# Designing a minibinder against an LprI family protein

The target is a protein of the LprI lysozyme inhibitor family from Bacillaceae, and the sequence shown may be a single domain of it.

Target: MTDNTGSFYMVQVVDVPLRGSVKTGNLGYYQVYQNGTYEEFHPSVDTNNINTAGKEEYLKRLNGMEEADRNAEVKSTTQDMIDQEDERYKKWDAVLNEIYNALQEQLPADEMDKLREGQRNWIRNRDTQAEEASLKYEGGTLQPLEAIATKATITKERCYELVASYMK

Starting binder, 81 residues: QRELPLLRPDGTPIRARVERVIDNGRTYEIALTDSEGRARRLTLPKNKPTGLRRVRTDDGREEEVKISVQFFYAIENLAQQ

Modelled complex:
């Protein structure tokens, strides 16, 4: 997920509230907003009401996604691991956008303005943290793996944080 | 899944088989057999389980490996069996 400066909010669109997860604290140089495009991706289950779902329903969904992550096959090559983490990142990024859109419909305008600014800052910090975490593997194939793994983890944690902090 | 990759710092995978996981409360102690049949030991702290860790052979030699999130999840799953 990338930010788009100007009047756009976060477009894509990856650590703490529910459990300790991998944390790598570093800063980098990518404040690149990627496209603000929202792509609707709905599986065939009855999640069509997700924008009006409450805290409990979102936590169930996030916990199911976490369980799927924990049970996924561990790939054996670095490129397959990168691809696996990219899929994990995209899944969590999509849900983060759904959560943000649901909050946009629930929150008072002044509270939503604060969240919007906070989310823009969070995206920049996420991208910076991912890049910085990757620098310890600079020049090798572990660098892109660490970057995408960090983005995926941070994005998952933001999902839990927004649900816990803002949903009823 | 017991067949897991250990990643050298340059990204080269070392195939390893997890023989046993012992949950010591704050750490996992992991017994491994590498692709050359050598026994190796790995200690993973639960509060910071990923990143560079040292794997030790029984003869005391050490090798640095990168522990991924997926490796840690697999260890957790094995420990719960």
């Amino acid at each position: 997920m990338t930010d788009n400066t100007g009047s756009f909010y976060m477009v894509q669109v990856v650590d703490v509230p529910l459990r300790g997860s991998v944390k790598t604290g570093n800063l980098g140089y990518y404040q690149v907003y990627q496209n603000g495009t929202y792509e609707e991706f709905h599986p065939s289950v009855d999640t069509n009401n997700i924008n009006t779902a409450g805290k409990e329903e979102y936590l169930k969904r996030l916990n199911g996604m976490e369980e799927a992550d924990r049970n996924a096959e561990v790939k054996s090559t670095t490129q397959d691991m990168i691809d696996q983490e990219d899929e994990r990142y995209k899944k969590w990024d999509a849900v983060l956008n759904e959560i943000y859109n649901a909050l946009q419909e629930q929150l008072p305008a002044d509270e939503m303005d604060k969240l919007r600014e906070g989310q823009r800052n969070w995206i920049r910090n996420r991208d910076t943290q991912a890049e910085e975490a990757s620098l310890k593997y600079e020049g090798g194939t572990l660098q892109p793996l660490e970057a995408i793994a960090t983005k995926a983890t941070i994005t998952k944690e933001r999902c839990y944080e927004l649900v816990a902090s803002y949903m009823k | 899944q017991r067949e897991l990759p250990l990643l050298r710092p340059d990204g080269t995978p070392i195939r390893a088989r997890v023989e046993r996981v012992i949950d010591n409360g704050r750490t996992y102690e992991i017994a491994l057999t590498d692709s050359e049949g050598r026994a190796r030991r790995l200690t993973l702290p639960k509060n910071k389980p990923t990143g560079l860790r040292r794997v030790r052979t029984d003869d005391g030699r050490e090798e640095e490996v990168k522990i991924s999130v997926q490796f840690f999840y697999a260890i957790e799953n094995l420990a719960q069996q």

The site on the target spans helices and adjoining loops. It offers hydrophobic side chains (Val74, Met81, Tyr137, Leu142) alongside charged ones (Asp69, Arg70, Glu85, Glu146). All structures and outcomes here are computed, and none has been confirmed by experiment.

Every substitution is in the binder, and the target's residues are marked as such. Each mutant is made from the running best, initially the starting binder, and compared with it.

## Arg40 to Tyr

Arg40 lies in the binder's fourth strand and has no lasting contact with the target. Replacing it with Tyr is computed to be strongly unfavorable, and the mutant cannot be placed reliably on the target. Contacts do not explain this, though the arginine may support the binder's own fold.

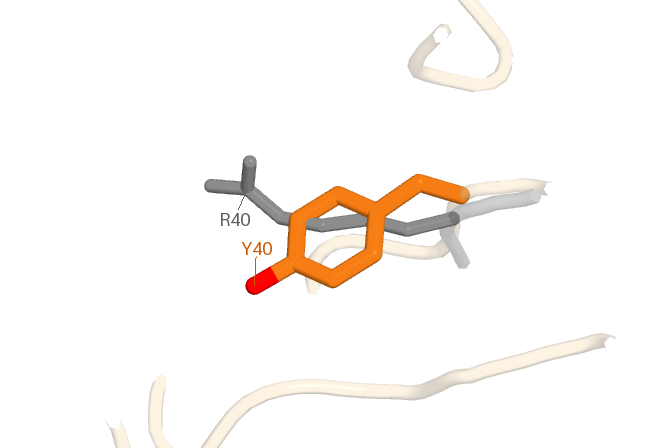
Arg40 to Tyr overlaid on the earlier pose, with no target residue in range; close-ups show the old side chain in gray, the new one in orange and target residues in blue. In every panel, a dashed line is a polar contact in that particular model; a bond that most other predictions lack is treated as absent in the text.

## Pro5 to Phe and Leu52 to Val

Pro5, in the first strand, rests against target Val74 and Met81, while Leu52, in the fifth, lies against target Tyr137. The pair of substitutions brings a large predicted loss and leaves the binding mode uncertain. Phe may be too bulky or Val too short, but their effects cannot be separated.

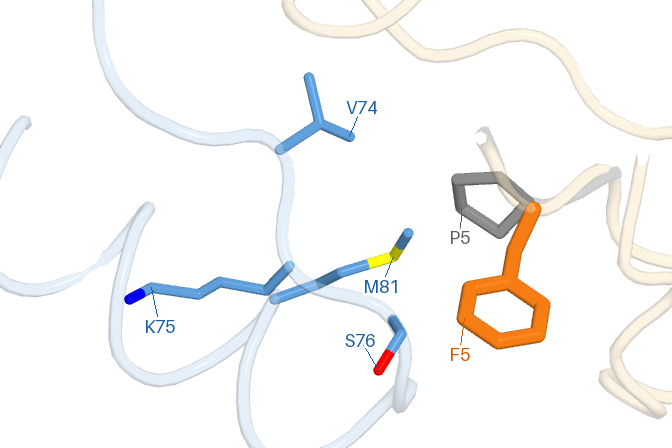
Pro5 to Phe overlaid on the earlier pose, with target Val74, Lys75, Ser76 and Met81.

## Ser68 to Pro

Ser68 sits in the loop leading into the binder's first helix and makes no persistent target contact. The Pro mutant underperforms badly in silico, with no dependable placement. Proline restricts the backbone, which may not suit the interface as it stands.

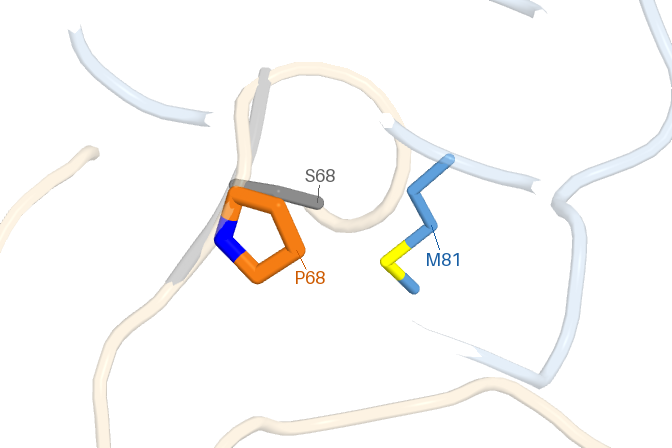
Ser68 to Pro overlaid on the earlier pose, with target Met81.

## Arg8 to Thr and Gly11 to Arg

Arg8, in the first strand, only grazes target Leu142. Gly11, in the second, hydrogen-bonds through its backbone to target Thr78. This mutant is predicted to bind far worse, and its position on the target is unresolved. A long side chain at 11 could obstruct the backbone's close approach, although Thr8 may also contribute.

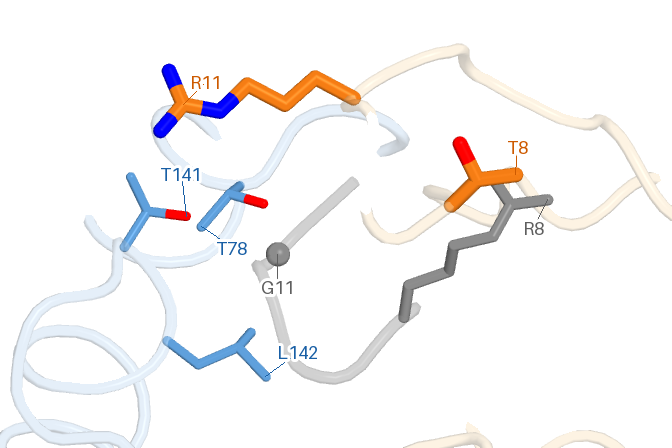
Gly11 to Arg and Arg8 to Thr overlaid on the earlier pose, with target Thr78, Thr141 and Leu142.

## Lys66 to Tyr and Ser68 to Pro

Lys66, in the sixth strand, lies across target Tyr137 and Leu142 and forms a salt bridge with target Glu146. Ser68 is the loop residue without a lasting contact. Together the substitutions give a large predicted gain, and this mutant becomes the running best.

Tyr66 contacts target Tyr137, Leu142, Leu145 and Glu146, and hydrogen-bonds to the glutamate. Pro68 settles against target Met81. As the binder shifts, Leu7 reaches target Thr78, Thr50 hydrogen-bonds to target Glu146, and the Leu52 backbone bonds to target Tyr137. Gln1 and Leu4 leave target Val74.

An aromatic ring probably covers this hydrophobic patch better than lysine, while its hydroxyl can still serve the acid. Pro68 alone was computed to be unfavorable, so the gain appears to need Tyr66. Whether proline helps in its company is unknown.

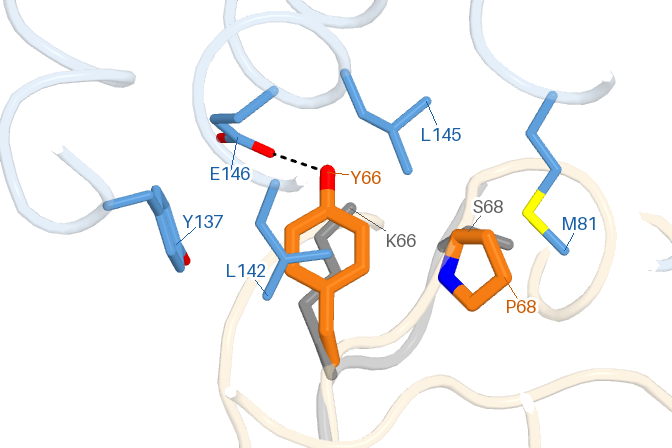
Lys66 to Tyr and Ser68 to Pro, with target Met81, Tyr137, Leu142, Leu145 and Glu146.

## Ile14 to Val

Ile14, in the second strand, has no regular contact with the target. Shortening it to Val is predicted to be helpful, so Val14 joins Tyr66 and Pro68 in the running best.

Val14 also stays clear of the target, but the first helix engages more fully. Gln70 meets target Met81, Glu76 leans on target Arg70, and Asn77 bonds to that arginine's backbone. The effect is presumably indirect, perhaps through packing within the binder.

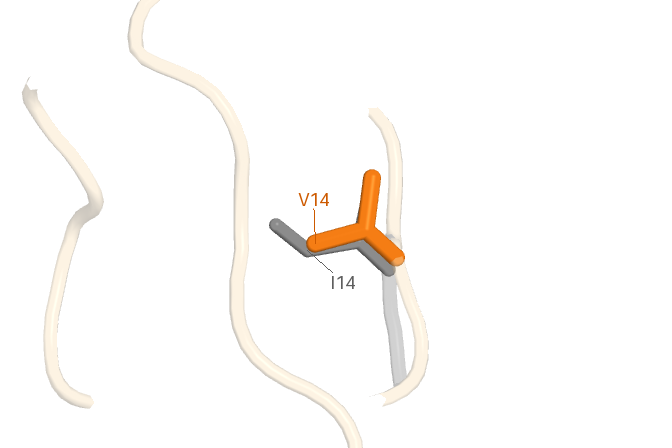
Ile14 to Val, with no target residue near enough to draw.

## Gln70 to Asp

The binder's Gln70, in the first helix, touches target Val74, Lys75 and Met81 and hydrogen-bonds to the Lys75 backbone. Asp here is predicted to be very harmful, and no trustworthy arrangement of the complex emerges. It is shorter, lacks the amide donor and brings a charge to a partly hydrophobic surface, any of which could matter.

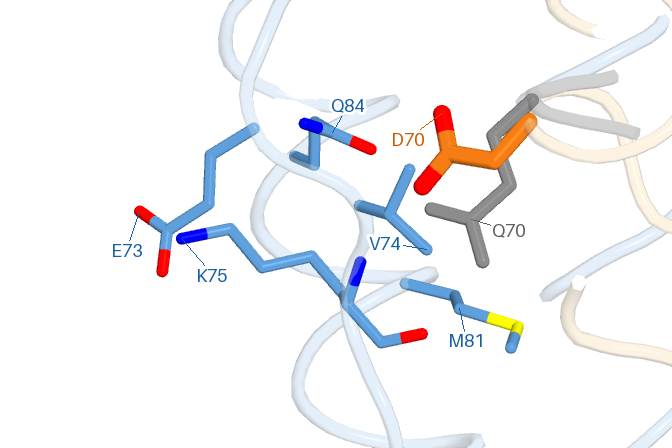
Gln70 to Asp overlaid on the earlier pose, with target Glu73, Val74, Lys75, Met81 and Gln84.

## Leu7 to Pro

Leu7 extends from the first strand to target Thr78, Met81 and Leu142. With Pro in its place, the design is predicted to bind much worse.

Pro7 keeps target Met81 and Leu142 but loses Thr78, and the binder moves. Pro5 trades target Val74 and Met81 for Ser76, and Gly11 loses its backbone bond. Proline has less reach and no backbone NH, so it probably distorts the strand that positions these neighbors.

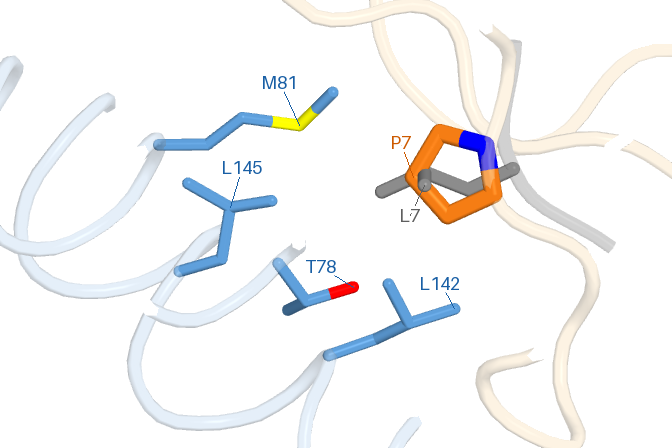
Leu7 to Pro, with target Thr78, Met81, Leu142 and Leu145.

## Tyr73 to Met and Glu76 to Val

Both positions are in the first helix. Tyr73 lies against target Asp69 and Arg70 and hydrogen-bonds to target Arg88, while Glu76 touches target Arg70. The double mutant underperforms in silico.

Met73 touches the same target residues as the tyrosine but makes no hydrogen bond, and Val76 still meets target Arg70. In the shifted pose, Gln70 bonds to target Gln84, while Thr50 loses its bond to target Glu146. This charged surface probably prefers polar partners, though neither substitution is tested alone.

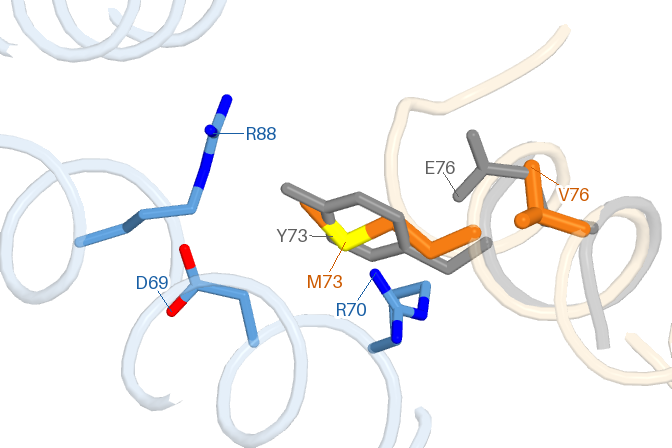
Tyr73 to Met and Glu76 to Val, with target Asp69, Arg70 and Arg88.

## Asn77 to Ala

Asn77, further along the helix, hydrogen-bonds to target Arg70, including its backbone, and to target Asn71. Trimming it to Ala is computed to be unfavorable.

Ala77 makes no lasting contact. The pose shifts, and Val69, Gln70 and Glu76 lose their packing against target Glu85, Met81 and Arg70, respectively. The asparagine's amide seems to anchor this end of the helix.

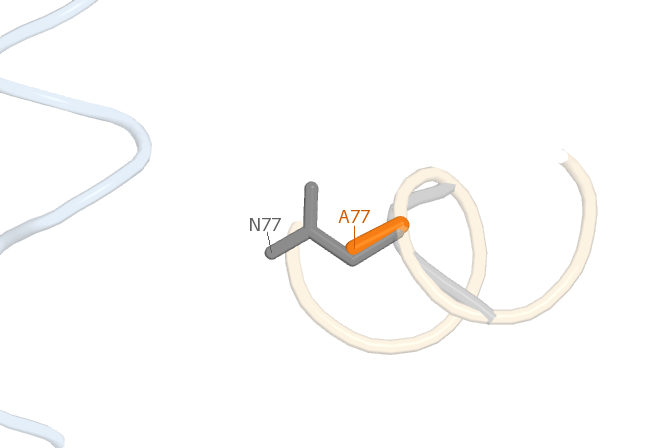
Asn77 to Ala, with the old binder overlaid on the new pose and no target residue in range.

## Leu52 to Tyr and Asn77 to Gln

Leu52 meets target Tyr137 through both packing and a backbone hydrogen bond, and Asn77 bonds to target Arg70 and Asn71. Enlarging both produces a large predicted loss.

Tyr52 keeps the leucine's interactions and adds target Leu142, but Gln77 merely brushes target Arg70. Gln70 also leaves target Lys75 and Met81 and bonds to the target's Asp69 backbone. The longer amide at 77 may miss its partners, although a cost from Tyr52 cannot be excluded.

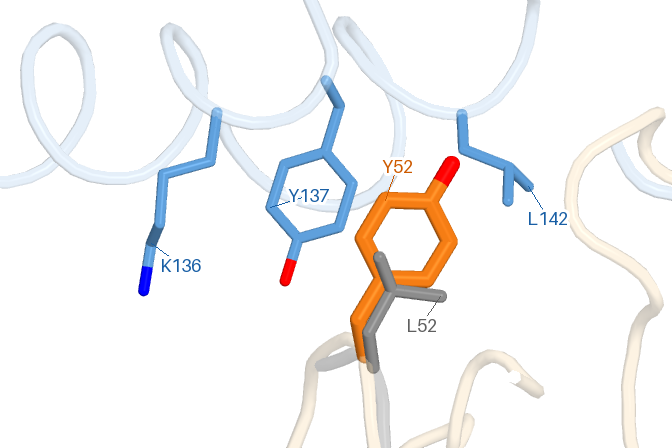
Leu52 to Tyr, with target Lys136, Tyr137 and Leu142.

## Asp10 to Leu and Tyr73 to Leu

Asp10, in a loop, lightly touches target Thr141. Tyr73 contacts target Asp69 and Arg70 and bonds to target Arg88. Leucine at both positions is predicted to be severely harmful.

The binder adopts a different pose altogether. Leu73 lies against target Arg116 and Gln119, with a backbone bond to target Arg120, and Leu10 skims target Gln34. Losing the tyrosine's ring and hydroxyl may undermine the original pose, but so might losing an aspartate that could shape its loop.

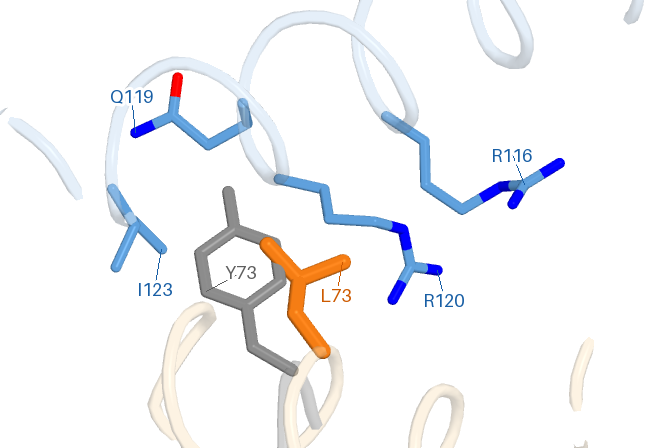
Tyr73 to Leu, with the old binder overlaid on the new pose and target Arg116, Gln119, Arg120 and Ile123.

## Gln70 to Trp

Gln70 fits against target Val74, Lys75 and Met81 and bonds to the Lys75 backbone. The Trp mutant falls far behind the running best in silico.

Trp70 touches target Val74 and Gln84 and makes no backbone bond. The binder shifts, breaking the bonds from Thr50 to target Glu146 and from Tyr73 to target Arg88. Taken with Asp70, this suggests that the position needs glutamine's particular length and neutral amide.

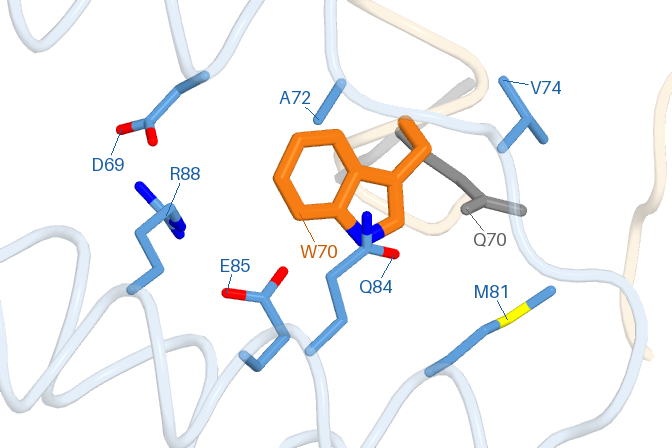
Gln70 to Trp, with target Asp69, Ala72, Val74, Met81, Gln84, Glu85 and Arg88.

## Arg8 to Lys and Gly11 to Ser

Arg8 has only a glancing contact with target Leu142, and the Gly11 backbone bonds to target Thr78. These conservative substitutions are computed to be unfavorable.

Lys8 grazes the same leucine, while Ser11 keeps the backbone bond and adds a hydrogen bond to target Thr141. Across the interface, however, Gln70 leaves target Lys75 and Met81 for the target's Asp69 backbone. That rearrangement may outweigh the new bond, and it cannot be assigned to either substitution.

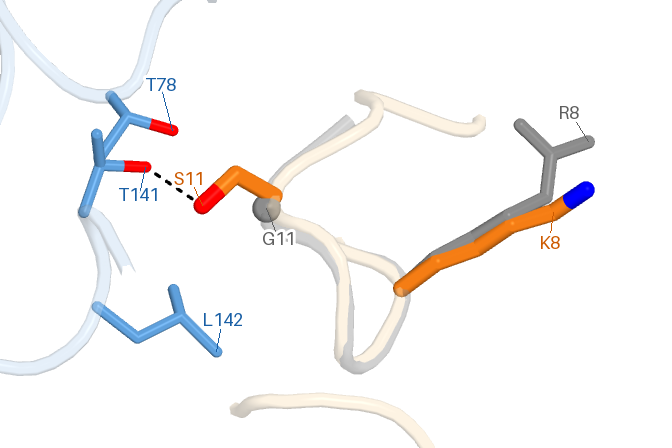
Gly11 to Ser and Arg8 to Lys, with the old binder overlaid on the new pose and target Thr78, Thr141 and Leu142.

## Asn77 to Glu

Asn77 hydrogen-bonds to target Arg70 and Asn71. The Glu mutant is predicted to bind worse.

Despite the nearby arginine, Glu77 forms no lasting contact. The pose shifts, Gln70 loses packing against target Lys75 and Met81, and Glu76 leaves target Arg70. Like Ala and Gln, Glu fails to reproduce the asparagine's bonds, which points to a need for a short amide.

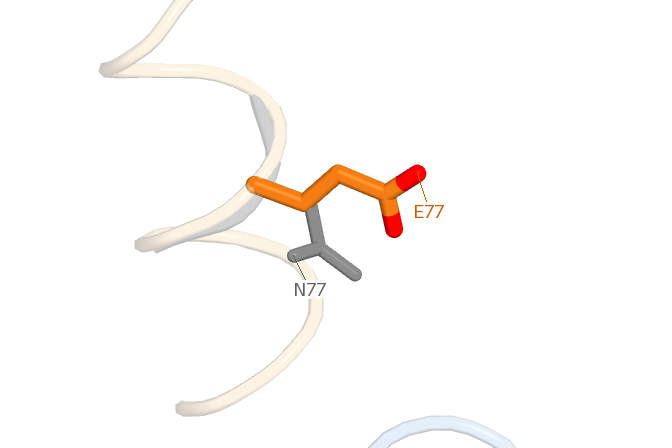
Asn77 to Glu, with the old binder overlaid on the new pose and no target residue in range.

## The best design and what the target wants

The best design overall carries Ile14 to Val, Lys66 to Tyr and Ser68 to Pro. It is predicted to bind far better than the starting binder, and its interface is modelled with confidence.

Final binder: QRELPLLRPDGTPVRARVERVIDNGRTYEIALTDSEGRARRLTLPKNKPTGLRRVRTDDGREEEVYIPVQFFYAIENLAQQ

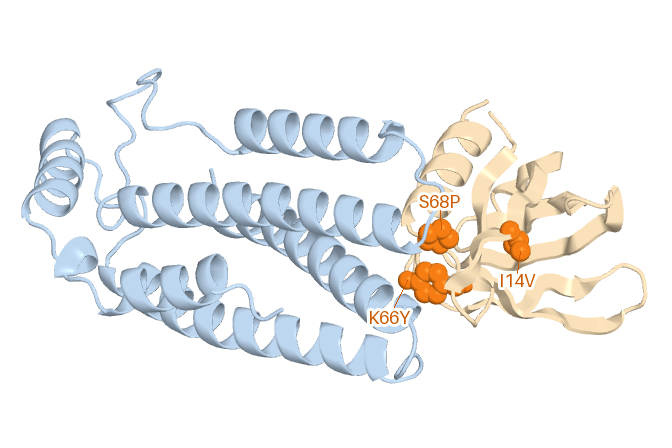
The whole final complex, with the target in pale blue, the binder in pale orange and side chains that differ from the start as orange spheres.

The predictions favor covering the target's hydrophobic surface, from Val74 and Met81 to Tyr137, Leu142 and Leu145. Binder Tyr66 does this while bonding to target Glu146, supported by nonpolar Pro5, Leu7, Leu52 and Pro68. Pro68 is favored only in combination with Tyr66. Gly11 brings the backbone close to target Thr78, and the smaller Val14 appears to help indirectly.

Along the binder's helix, the predictions favor well-fitted polar groups: Gln70 for the target's Lys75 backbone, Tyr73 for target Arg88, and Asn77 for target Arg70 and Asn71. The evidence is firmest at 70 and 77, where single substitutions were tested.

They disfavor an acid or a bulky ring at binder position 70, a shorter or longer side chain at 77, and proline at 7. Aliphatic replacements for Tyr73 and side chains at 11 also fare poorly, though only paired substitutions were tried. Even a residue outside the interface, such as Arg40, may not be free to change.